# Substitutions in a minibinder against Cas2

The target, the CRISPR-associated endoribonuclease Cas2 from Actinomycetes: MELLITYDVDTTTPEGERRLRRVAKICEGIGHRVQKSVFEVVCTPPQRLHLEAHLQATIDPTLDSVRIYHLDRGTFHTAKHLGAAIDAAHHDPLII

The starting design, an 86-residue minibinder: GVKQAFDDFVAFKYVFLENRDSYSEKLHKEAKKLYKEAKILYKKAKKKLKKAPDDDEVVENYDLIKVSVINLKIIIEILDRQKAAQ

Folding the sequences together gives this model.
């Protein structure tokens, strides 16, 4: 399955900065960063549940938000990137 | 340890969600077993967190086991209601 993950972590405190780094590390462990707080993930249903549980454990639900979009298979292949690239795409170094 | 208990909880949650339409005594017993084990680890992780609140591994273990305990309690409550309704 293809997941698009976006997050907004409150970094107005040192604890929030720490949560941001931890959320990023979780997402980096399974997916590809395409923007500062946006990741593309290809995973199995059990891996999705593990990822969601790990993110839920890490965020502060009163301060932070995470959105997870379940996309149709092949959607990432159709994405067009304009401007600066952060990381290589799943199959190619740069798509832009 | 905590990471194994978290992995066991996630694996159990996957099976529970696939079978959520009807009551299963097997799942009910497994949820209670995992919950008891998770509560023991939660108490230990909480004590470790008090002693080392800035240790990344200690914080992560506390977070993982806390979410496991919370979710297993909710799953047990769902299973309790399913049992009562059959």
């Amino acid at each position: 399955m293809e997941l698009l993950i976006t997050y907004d972590v409150d970094t107005t405190t040192p604890e929030g900065e720490r949560r941001l780094r931890r959320v990023a590390k979780i997402c980096e462990g399974i997916g590809h960063r395409v923007q500062k707080s946006v990741f593309e993930v290809v995973c199995t249903p059990p891996q999705r549940l593990h990822l969601e549980a790990h993110l839920q454990a890490t965020i502060d639900p009163t301060l932070d938000s995470v959105r997870i979009y379940h996309l149709d298979r092949g959607t990432f292949h159709t994405a067009k990137h304009l401007g600066a690239a952060i990381d290589a795409a799943h199959h190619d170094p740069l798509i832009i | 340890g905590v990471k194994q208990a978290f992995d066991d909880f996630v694996a159990f949650k996957y099976v529970f969600l696939e079978n959520r339409d009807s009551y299963s005594e097997k799942l009910h017993k497994e949820a209670k077993k995992l919950y008891k084990e998770a509560k023991i680890l939660y108490k230990k992780a909480k004590k470790k967190l008090k002693k080392a609140p800035d240790d990344d591994e200690v914080v992560e273990n506390y977070d993982l086991i806390k979410v496991s305990v919370i979710n297993l309690k909710i799953i047990i409550e769902i299973l309790d209601r399913q049992k009562a309704a059959q």

The site is a helical surface of Cas2. Binder helix 1 lies along the target's Pro45, Pro46, Leu49, His50, Ala53 and His54, while helix 3 meets His54, Gln56 and Ala57. Acidic residues on helix 3 pair with the target's Arg18 and Arg22, and the preceding loop also reaches Arg18.

All structures here come from modelling, and the effects on binding are computed from them rather than measured. Each variant is built on the working design, the best so far, and compared with it. Substituted residues always belong to the binder.

## Asp54Tyr/Asp56Tyr/Glu60Ser

Asp54 hydrogen-bonds through its backbone to the target's Arg18, Asp56 forms a salt bridge with that arginine, and Glu60 grazes the target's Arg22 and His54. Set against the working design, this variant is predicted to bind far worse. The model cannot place it reliably. Removing three carboxylates beside an arginine-rich patch is a plausible cause.

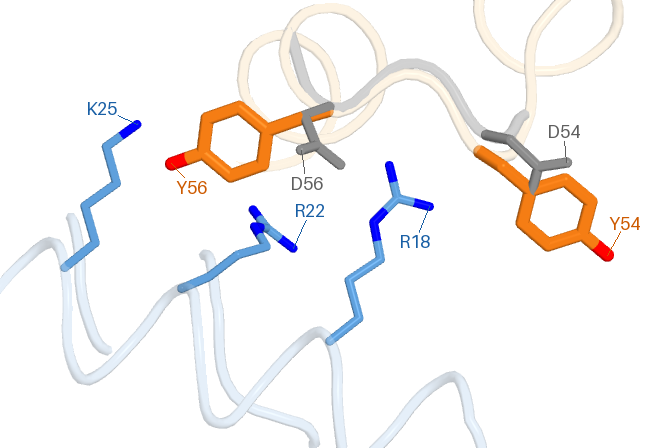
Asp54Tyr/Asp56Tyr overlaid on the earlier pose near target Arg18, Arg22 and Lys25, with old side chains gray, new ones orange and target residues blue. These views use one predicted model apiece and draw its polar contacts as dashes; the description keeps to bonds found in a majority of the models.

## Leu17Phe/Asp63Pro/Leu64Val

Leu17 rests against the target's Leu49, Asp63 pairs with its Arg22 and touches Ala57, and Leu64 lies on its His54. If we introduce these three substitutions, we see much looser predicted binding. No dependable pose emerges. Proline removes a salt bridge and may distort helix 3, though the other changes could contribute.

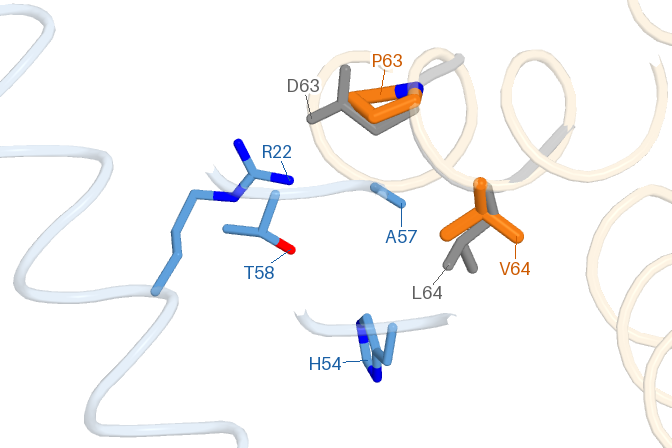
Asp63Pro/Leu64Val overlaid on the earlier pose, with target Arg22, His54, Ala57 and Thr58.

## Phe6Ile/Phe9Ser/Asp56Glu

Phe6 covers the target's His50, Ala53 and His54, Phe9 just reaches Ala53, and Asp56 pairs with the target's Arg18. Engineered into the working design, these substitutions greatly loosen modelled binding. The placement becomes uncertain, perhaps because helix 1 gives up two aromatic rings at once.

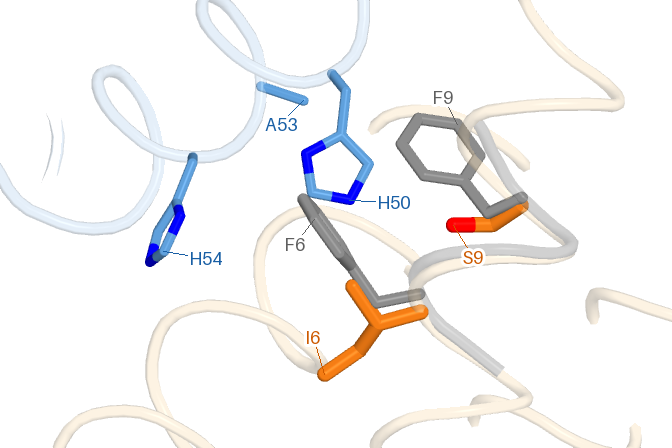
Phe6Ile/Phe9Ser overlaid on the earlier pose, with target His50, Ala53 and His54.

## Asp56Asn

Here Asp56, the salt-bridge partner of the target's Arg18, becomes a neutral amide of similar size. The model expects essentially unaltered binding, and the working design stays. Asn56 only brushes Arg18, but the binder's Asp54 now forms a salt bridge with it, which probably compensates.

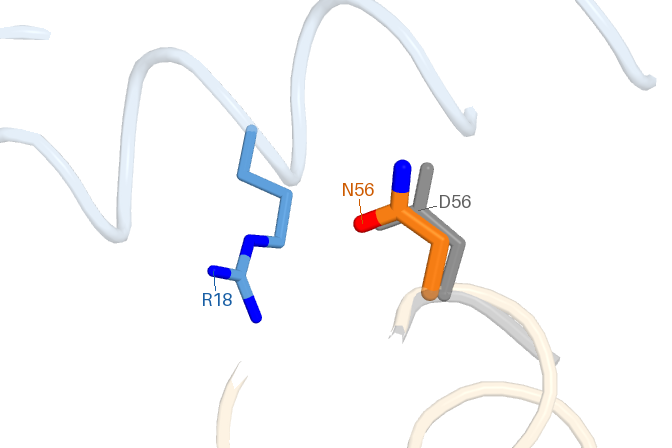
Asp56Asn beside target Arg18.

## Asp63Tyr

Asp63 pairs with the target's Arg22 and leans on its Ala57. Against the working design, the tyrosine variant's predicted binding is far inferior. With no trustworthy pose, I can only infer that the lost charge, the added bulk or both are poorly tolerated beside Arg22.

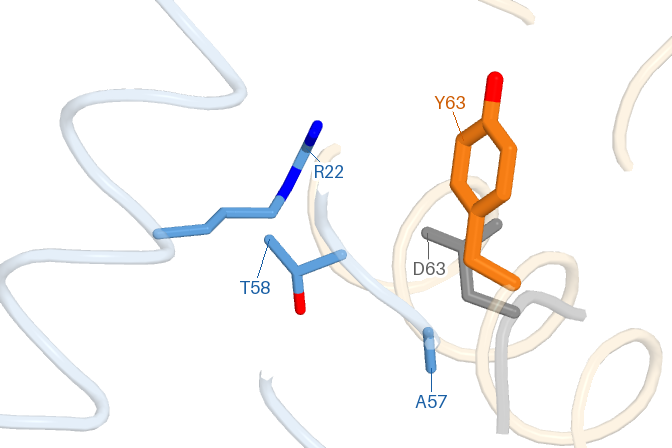
Asp63Tyr with target Arg22, Ala57 and Thr58.

## Leu64Met

Leu64 sits against the target's His54. With methionine there, we see much looser computed binding. The complex is no longer well defined. Both residues are hydrophobic, so leucine's branched shape may matter, but the contacts do not explain so large an effect.

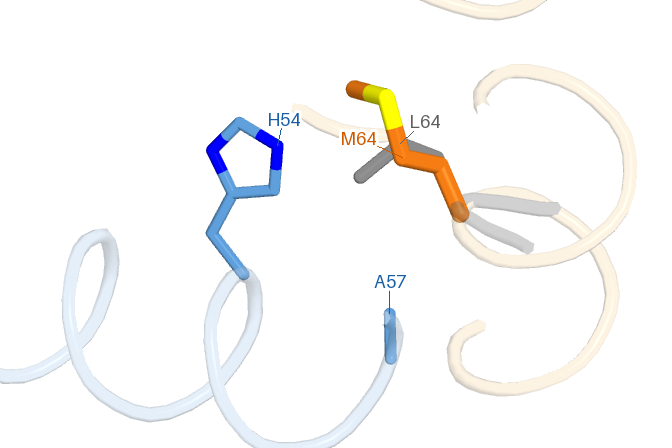
Leu64Met with target His54 and Ala57.

## Phe6Met/Pro53Tyr/Asn71Ser

Phe6 spans the target's His50, Ala53 and His54, the backbone of Pro53 hydrogen-bonds to its Arg18, and Asn71 skims its Gln56. Together these substitutions sharply weaken predicted binding. The model settles on no clear arrangement, and either the lost ring or a more flexible loop could be responsible.

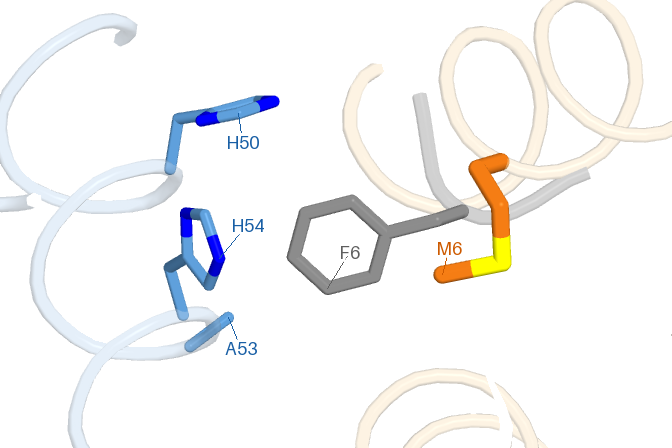
Phe6Met overlaid on the earlier pose, with target His50, Ala53 and His54.

## Glu60Leu

Glu60 makes only glancing contact with the target's Arg22 and His54. Given leucine, the model expects greatly diminished binding. It finds no reliable placement. Such light contacts hardly account for this, but a negative charge near the arginines may help without forming a steady salt bridge.

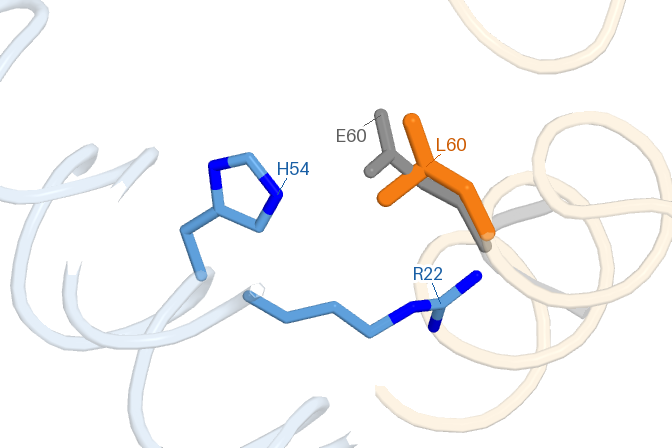
Glu60Leu with target Arg22 and His54.

## Asn71Phe

Asn71 lies at the rim, just reaching the target's Gln56. The phenylalanine variant is predicted to be inferior to the working design. Its pose is uncertain, so the reason is too, though a large nonpolar ring may suit this polar edge poorly.

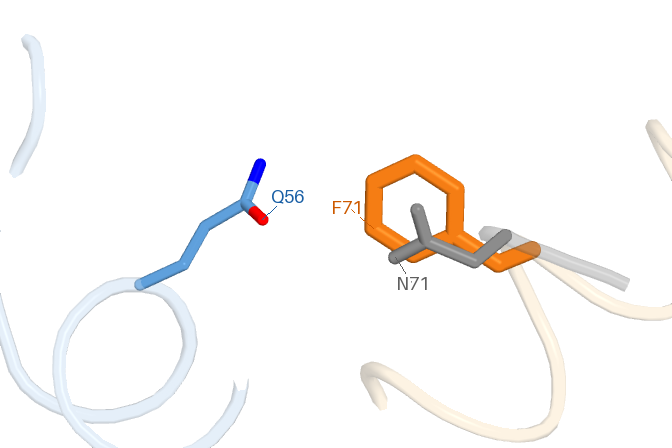
Asn71Phe beside target Gln56.

## Phe6Met/Leu17Tyr/Glu60Phe

Phe6 lies over the target's His50, Ala53 and His54, Leu17 meets its Leu49, and Glu60 sits lightly by its Arg22 and His54. Introducing all three gives far looser modelled binding. No convincing complex forms. Losing the acid at 60 may be enough, as with leucine, although helix 1 changes too.

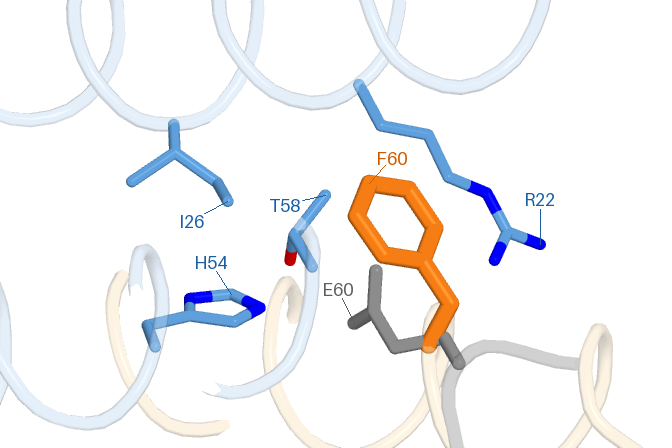
Glu60Phe with target Arg22, Ile26, His54 and Thr58.

## Pro53Glu

Pro53, in the loop before helix 3, contacts the target's Arg18 through its backbone. Engineered into the working design, glutamate greatly loosens predicted binding. The binder has no dependable position. Extra negative charge is evidently not sufficient, and I suspect proline's rigidity shapes the loop that presents the binder's Asp54 and Asp56.

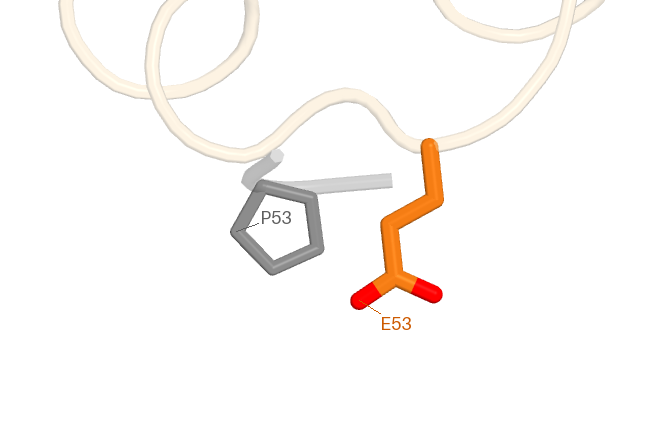
Pro53Glu overlaid on the earlier pose, with no target residue close enough to draw.

## Val67Phe

Val67 lies against the target's Gln56 and Ala57. Given phenylalanine, the model expects improved binding, and this becomes the working design.

Phe67 keeps both contacts and extends to the target's Ala53. The two small alanines probably leave room for a ring to bury more surface than valine can. Elsewhere, the binder's Asp54 gains a salt bridge to target Arg18, and Asp56 gains one to target Arg21. The binder seems to shift a little, since its Tyr14, Leu17 and Asp63 lose their packing against target Pro45, Leu49 and Ala57, respectively.

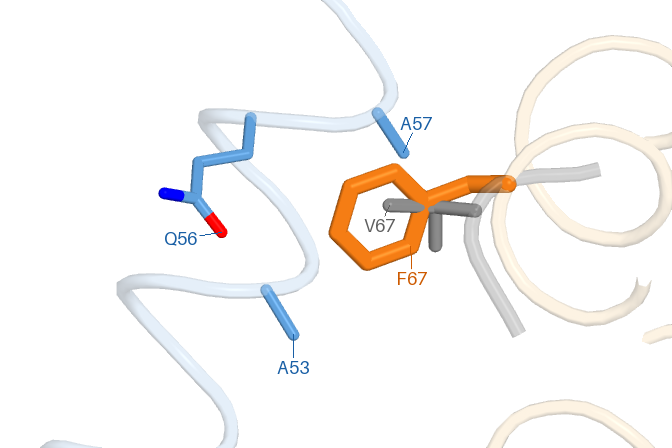
Val67Phe with target Ala53, Gln56 and Ala57.

## Tyr14Arg/Asp56Glu/Glu60Phe

Tyr14 now rests on the target's Leu49, Asp56 bridges its Arg18 and Arg21, and Glu60 grazes its Arg22 and His54. Compared with the new working design, this variant's computed binding is far inferior. It cannot be placed with any certainty. A charge against Leu49 and another hydrophobic residue at 60 are both suspects.

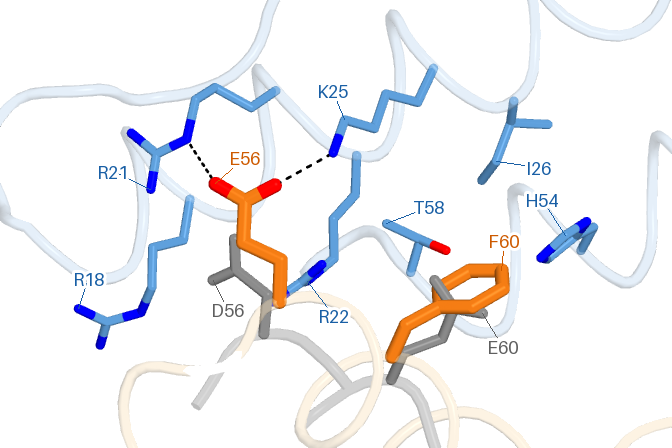
Asp56Glu/Glu60Phe with target Arg18, Arg21, Arg22, Lys25, Ile26, His54 and Thr58.

## Lys13Leu/Ser24Asp/Ile40Lys

Lys13 only brushes the target's Gln56, while Ser24 in a loop and Ile40 on helix 2 make no steady target contact. If we introduce these substitutions, we see much tighter predicted binding, and all three are carried forward.

Leu13 settles on the target's Leu49, and the binder's Tyr14 and Leu17 regain their contacts with target Pro45 and Leu49, respectively. Asp24 and Lys40 stay out of the interface. A fuller hydrophobic cluster around Leu49 is the likeliest explanation, but no variant isolates Leu13, and the other two could act through the fold or overall charge distribution.

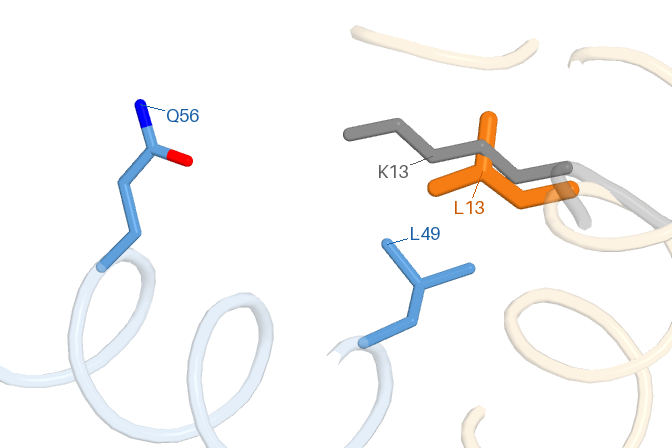
Lys13Leu with target Leu49 and Gln56.

## Tyr14Ile/Leu17Lys/Glu60Asp

Tyr14 covers the target's Pro45, Pro46 and Leu49, Leu17 also meets Leu49, and Glu60 remains at the margin of target Arg22 and His54. In the working design, these substitutions loosen modelled binding.

Ile14 no longer reaches Pro45, Lys17 scarcely meets Leu49, and the binder's Val10 loses Leu49 as well. Asp60 does gain a salt bridge to Arg22 and a hydrogen bond to His54, but the thinner hydrophobic packing apparently outweighs them.

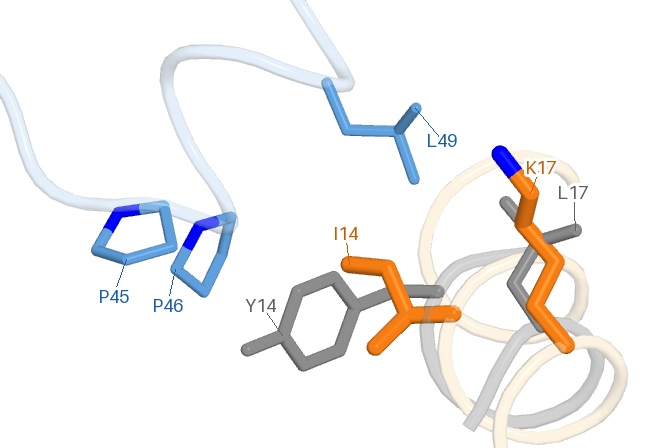
Tyr14Ile/Leu17Lys with target Pro45, Pro46 and Leu49.

## Gly1Asp/Tyr14Glu/Val59Asp

Gly1 has no steady target contact, Tyr14 lies across the target's Pro45, Pro46 and Leu49, and Val59 rests against its Arg18. Given these substitutions, the model expects diminished binding.

Asp1 stays clear of the target. Asp59 bridges Arg18 and Arg22, and the binder's Glu60 now packs against Arg22 and hydrogen-bonds to target His54. Glu14, however, loses Pro45 and puts a charge on a nonpolar patch, which probably costs more than the new polar contacts return.

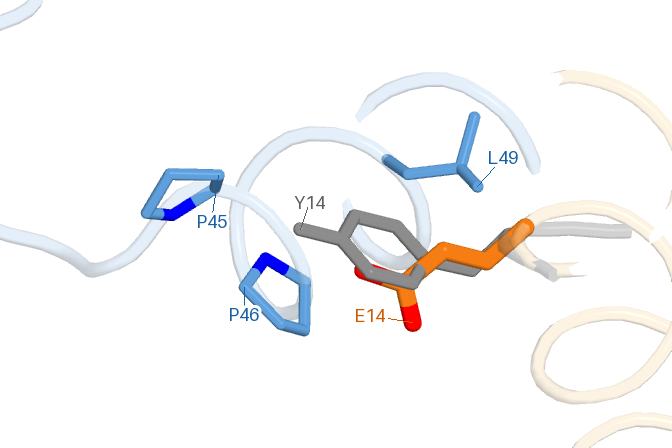
Tyr14Glu with target Pro45, Pro46 and Leu49.

## Leu13Met/Asp56Phe/Glu60Met

Leu13 contacts the target's Leu49, Asp56 lies against its Arg18 and pairs with both Arg18 and Arg21, and Glu60 skims its Arg22 and His54. This variant's predicted binding is far inferior to the working design's. No reliable pose is found, plausibly because two acids facing the arginines have become hydrophobic.

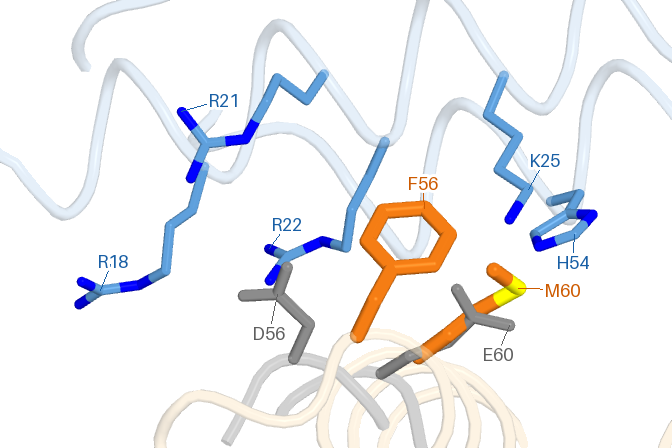
Asp56Phe/Glu60Met with target Arg18, Arg21, Arg22, Lys25 and His54.

## Asp7His/Tyr14Phe/Asp56Asn

Asp7 hydrogen-bonds to the target's His50, Tyr14 covers its Pro45, Pro46 and Leu49, and Asp56 bridges its Arg18 and Arg21. With these three substitutions, we see much looser computed binding.

His7 keeps the hydrogen bond and adds packing against His50, Phe14 retains all three partners, and the binder's Glu60 gains a hydrogen bond to target His54. The visible loss is at Asn56, which only grazes the two arginines. Asp56Asn was predicted to be neutral earlier, but it now removes two salt bridges, and the binder's Asp54 is already engaged and may have nothing more to offer. The other two substitutions could share the cost.

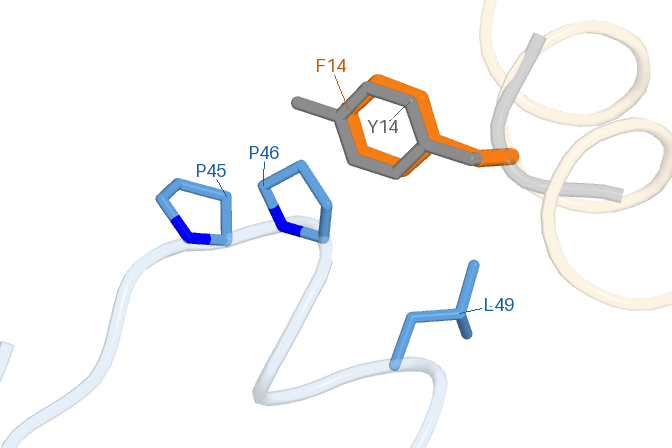
Tyr14Phe with target Pro45, Pro46 and Leu49.

## What Cas2 asks of a binder

The best design carries Lys13Leu/Ser24Asp/Ile40Lys/Val67Phe. It has a confidently modelled interface and is predicted to bind far better than the start.

Its sequence is: GVKQAFDDFVAFLYVFLENRDSYDEKLHKEAKKLYKEAKKLYKKAKKKLKKAPDDDEVVENYDLIKFSVINLKIIIEILDRQKAAQ

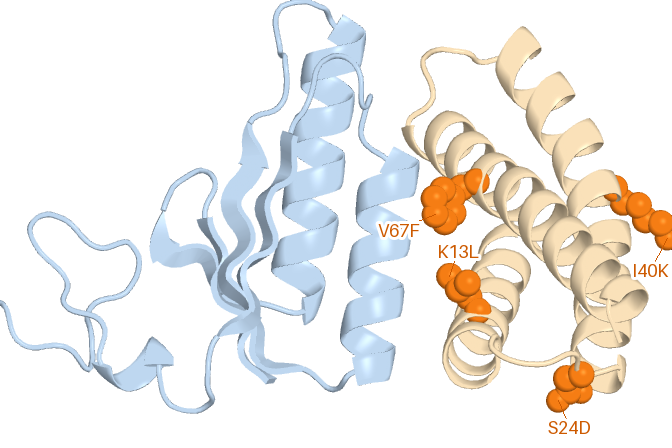
The whole final complex, with the target pale blue, the binder pale orange and side chains that differ from the start as orange spheres.

The predictions favor a continuous hydrophobic face. The binder's Val10, Leu13, Tyr14 and Leu17 surround the target's Leu49, with the ring at 14 extending over target Pro45 and Pro46. Phe6 covers the target's His50, Ala53 and His54, with Asp7 hydrogen-bonding to His50. On helix 3, the predictions prefer leucine at 64 against the target's His54 and phenylalanine at 67 over its Ala53, Gln56 and Ala57.

Beside that face, they favor acids opposite the target's arginines: Asp54 for Arg18, Asp56 for Arg18 and Arg21, and Asp63 for Arg22. The binder's Val59 packs against Arg18, and Glu60 and Pro53 appear worth keeping despite few direct contacts.

The predictions argue against replacing those acids with hydrophobic residues, putting charges at 14 or 17, or adding a ring at 71, though much of this evidence comes from combined substitutions. In the variants tried, new salt bridges do not make up for poorer packing around the target's Leu49.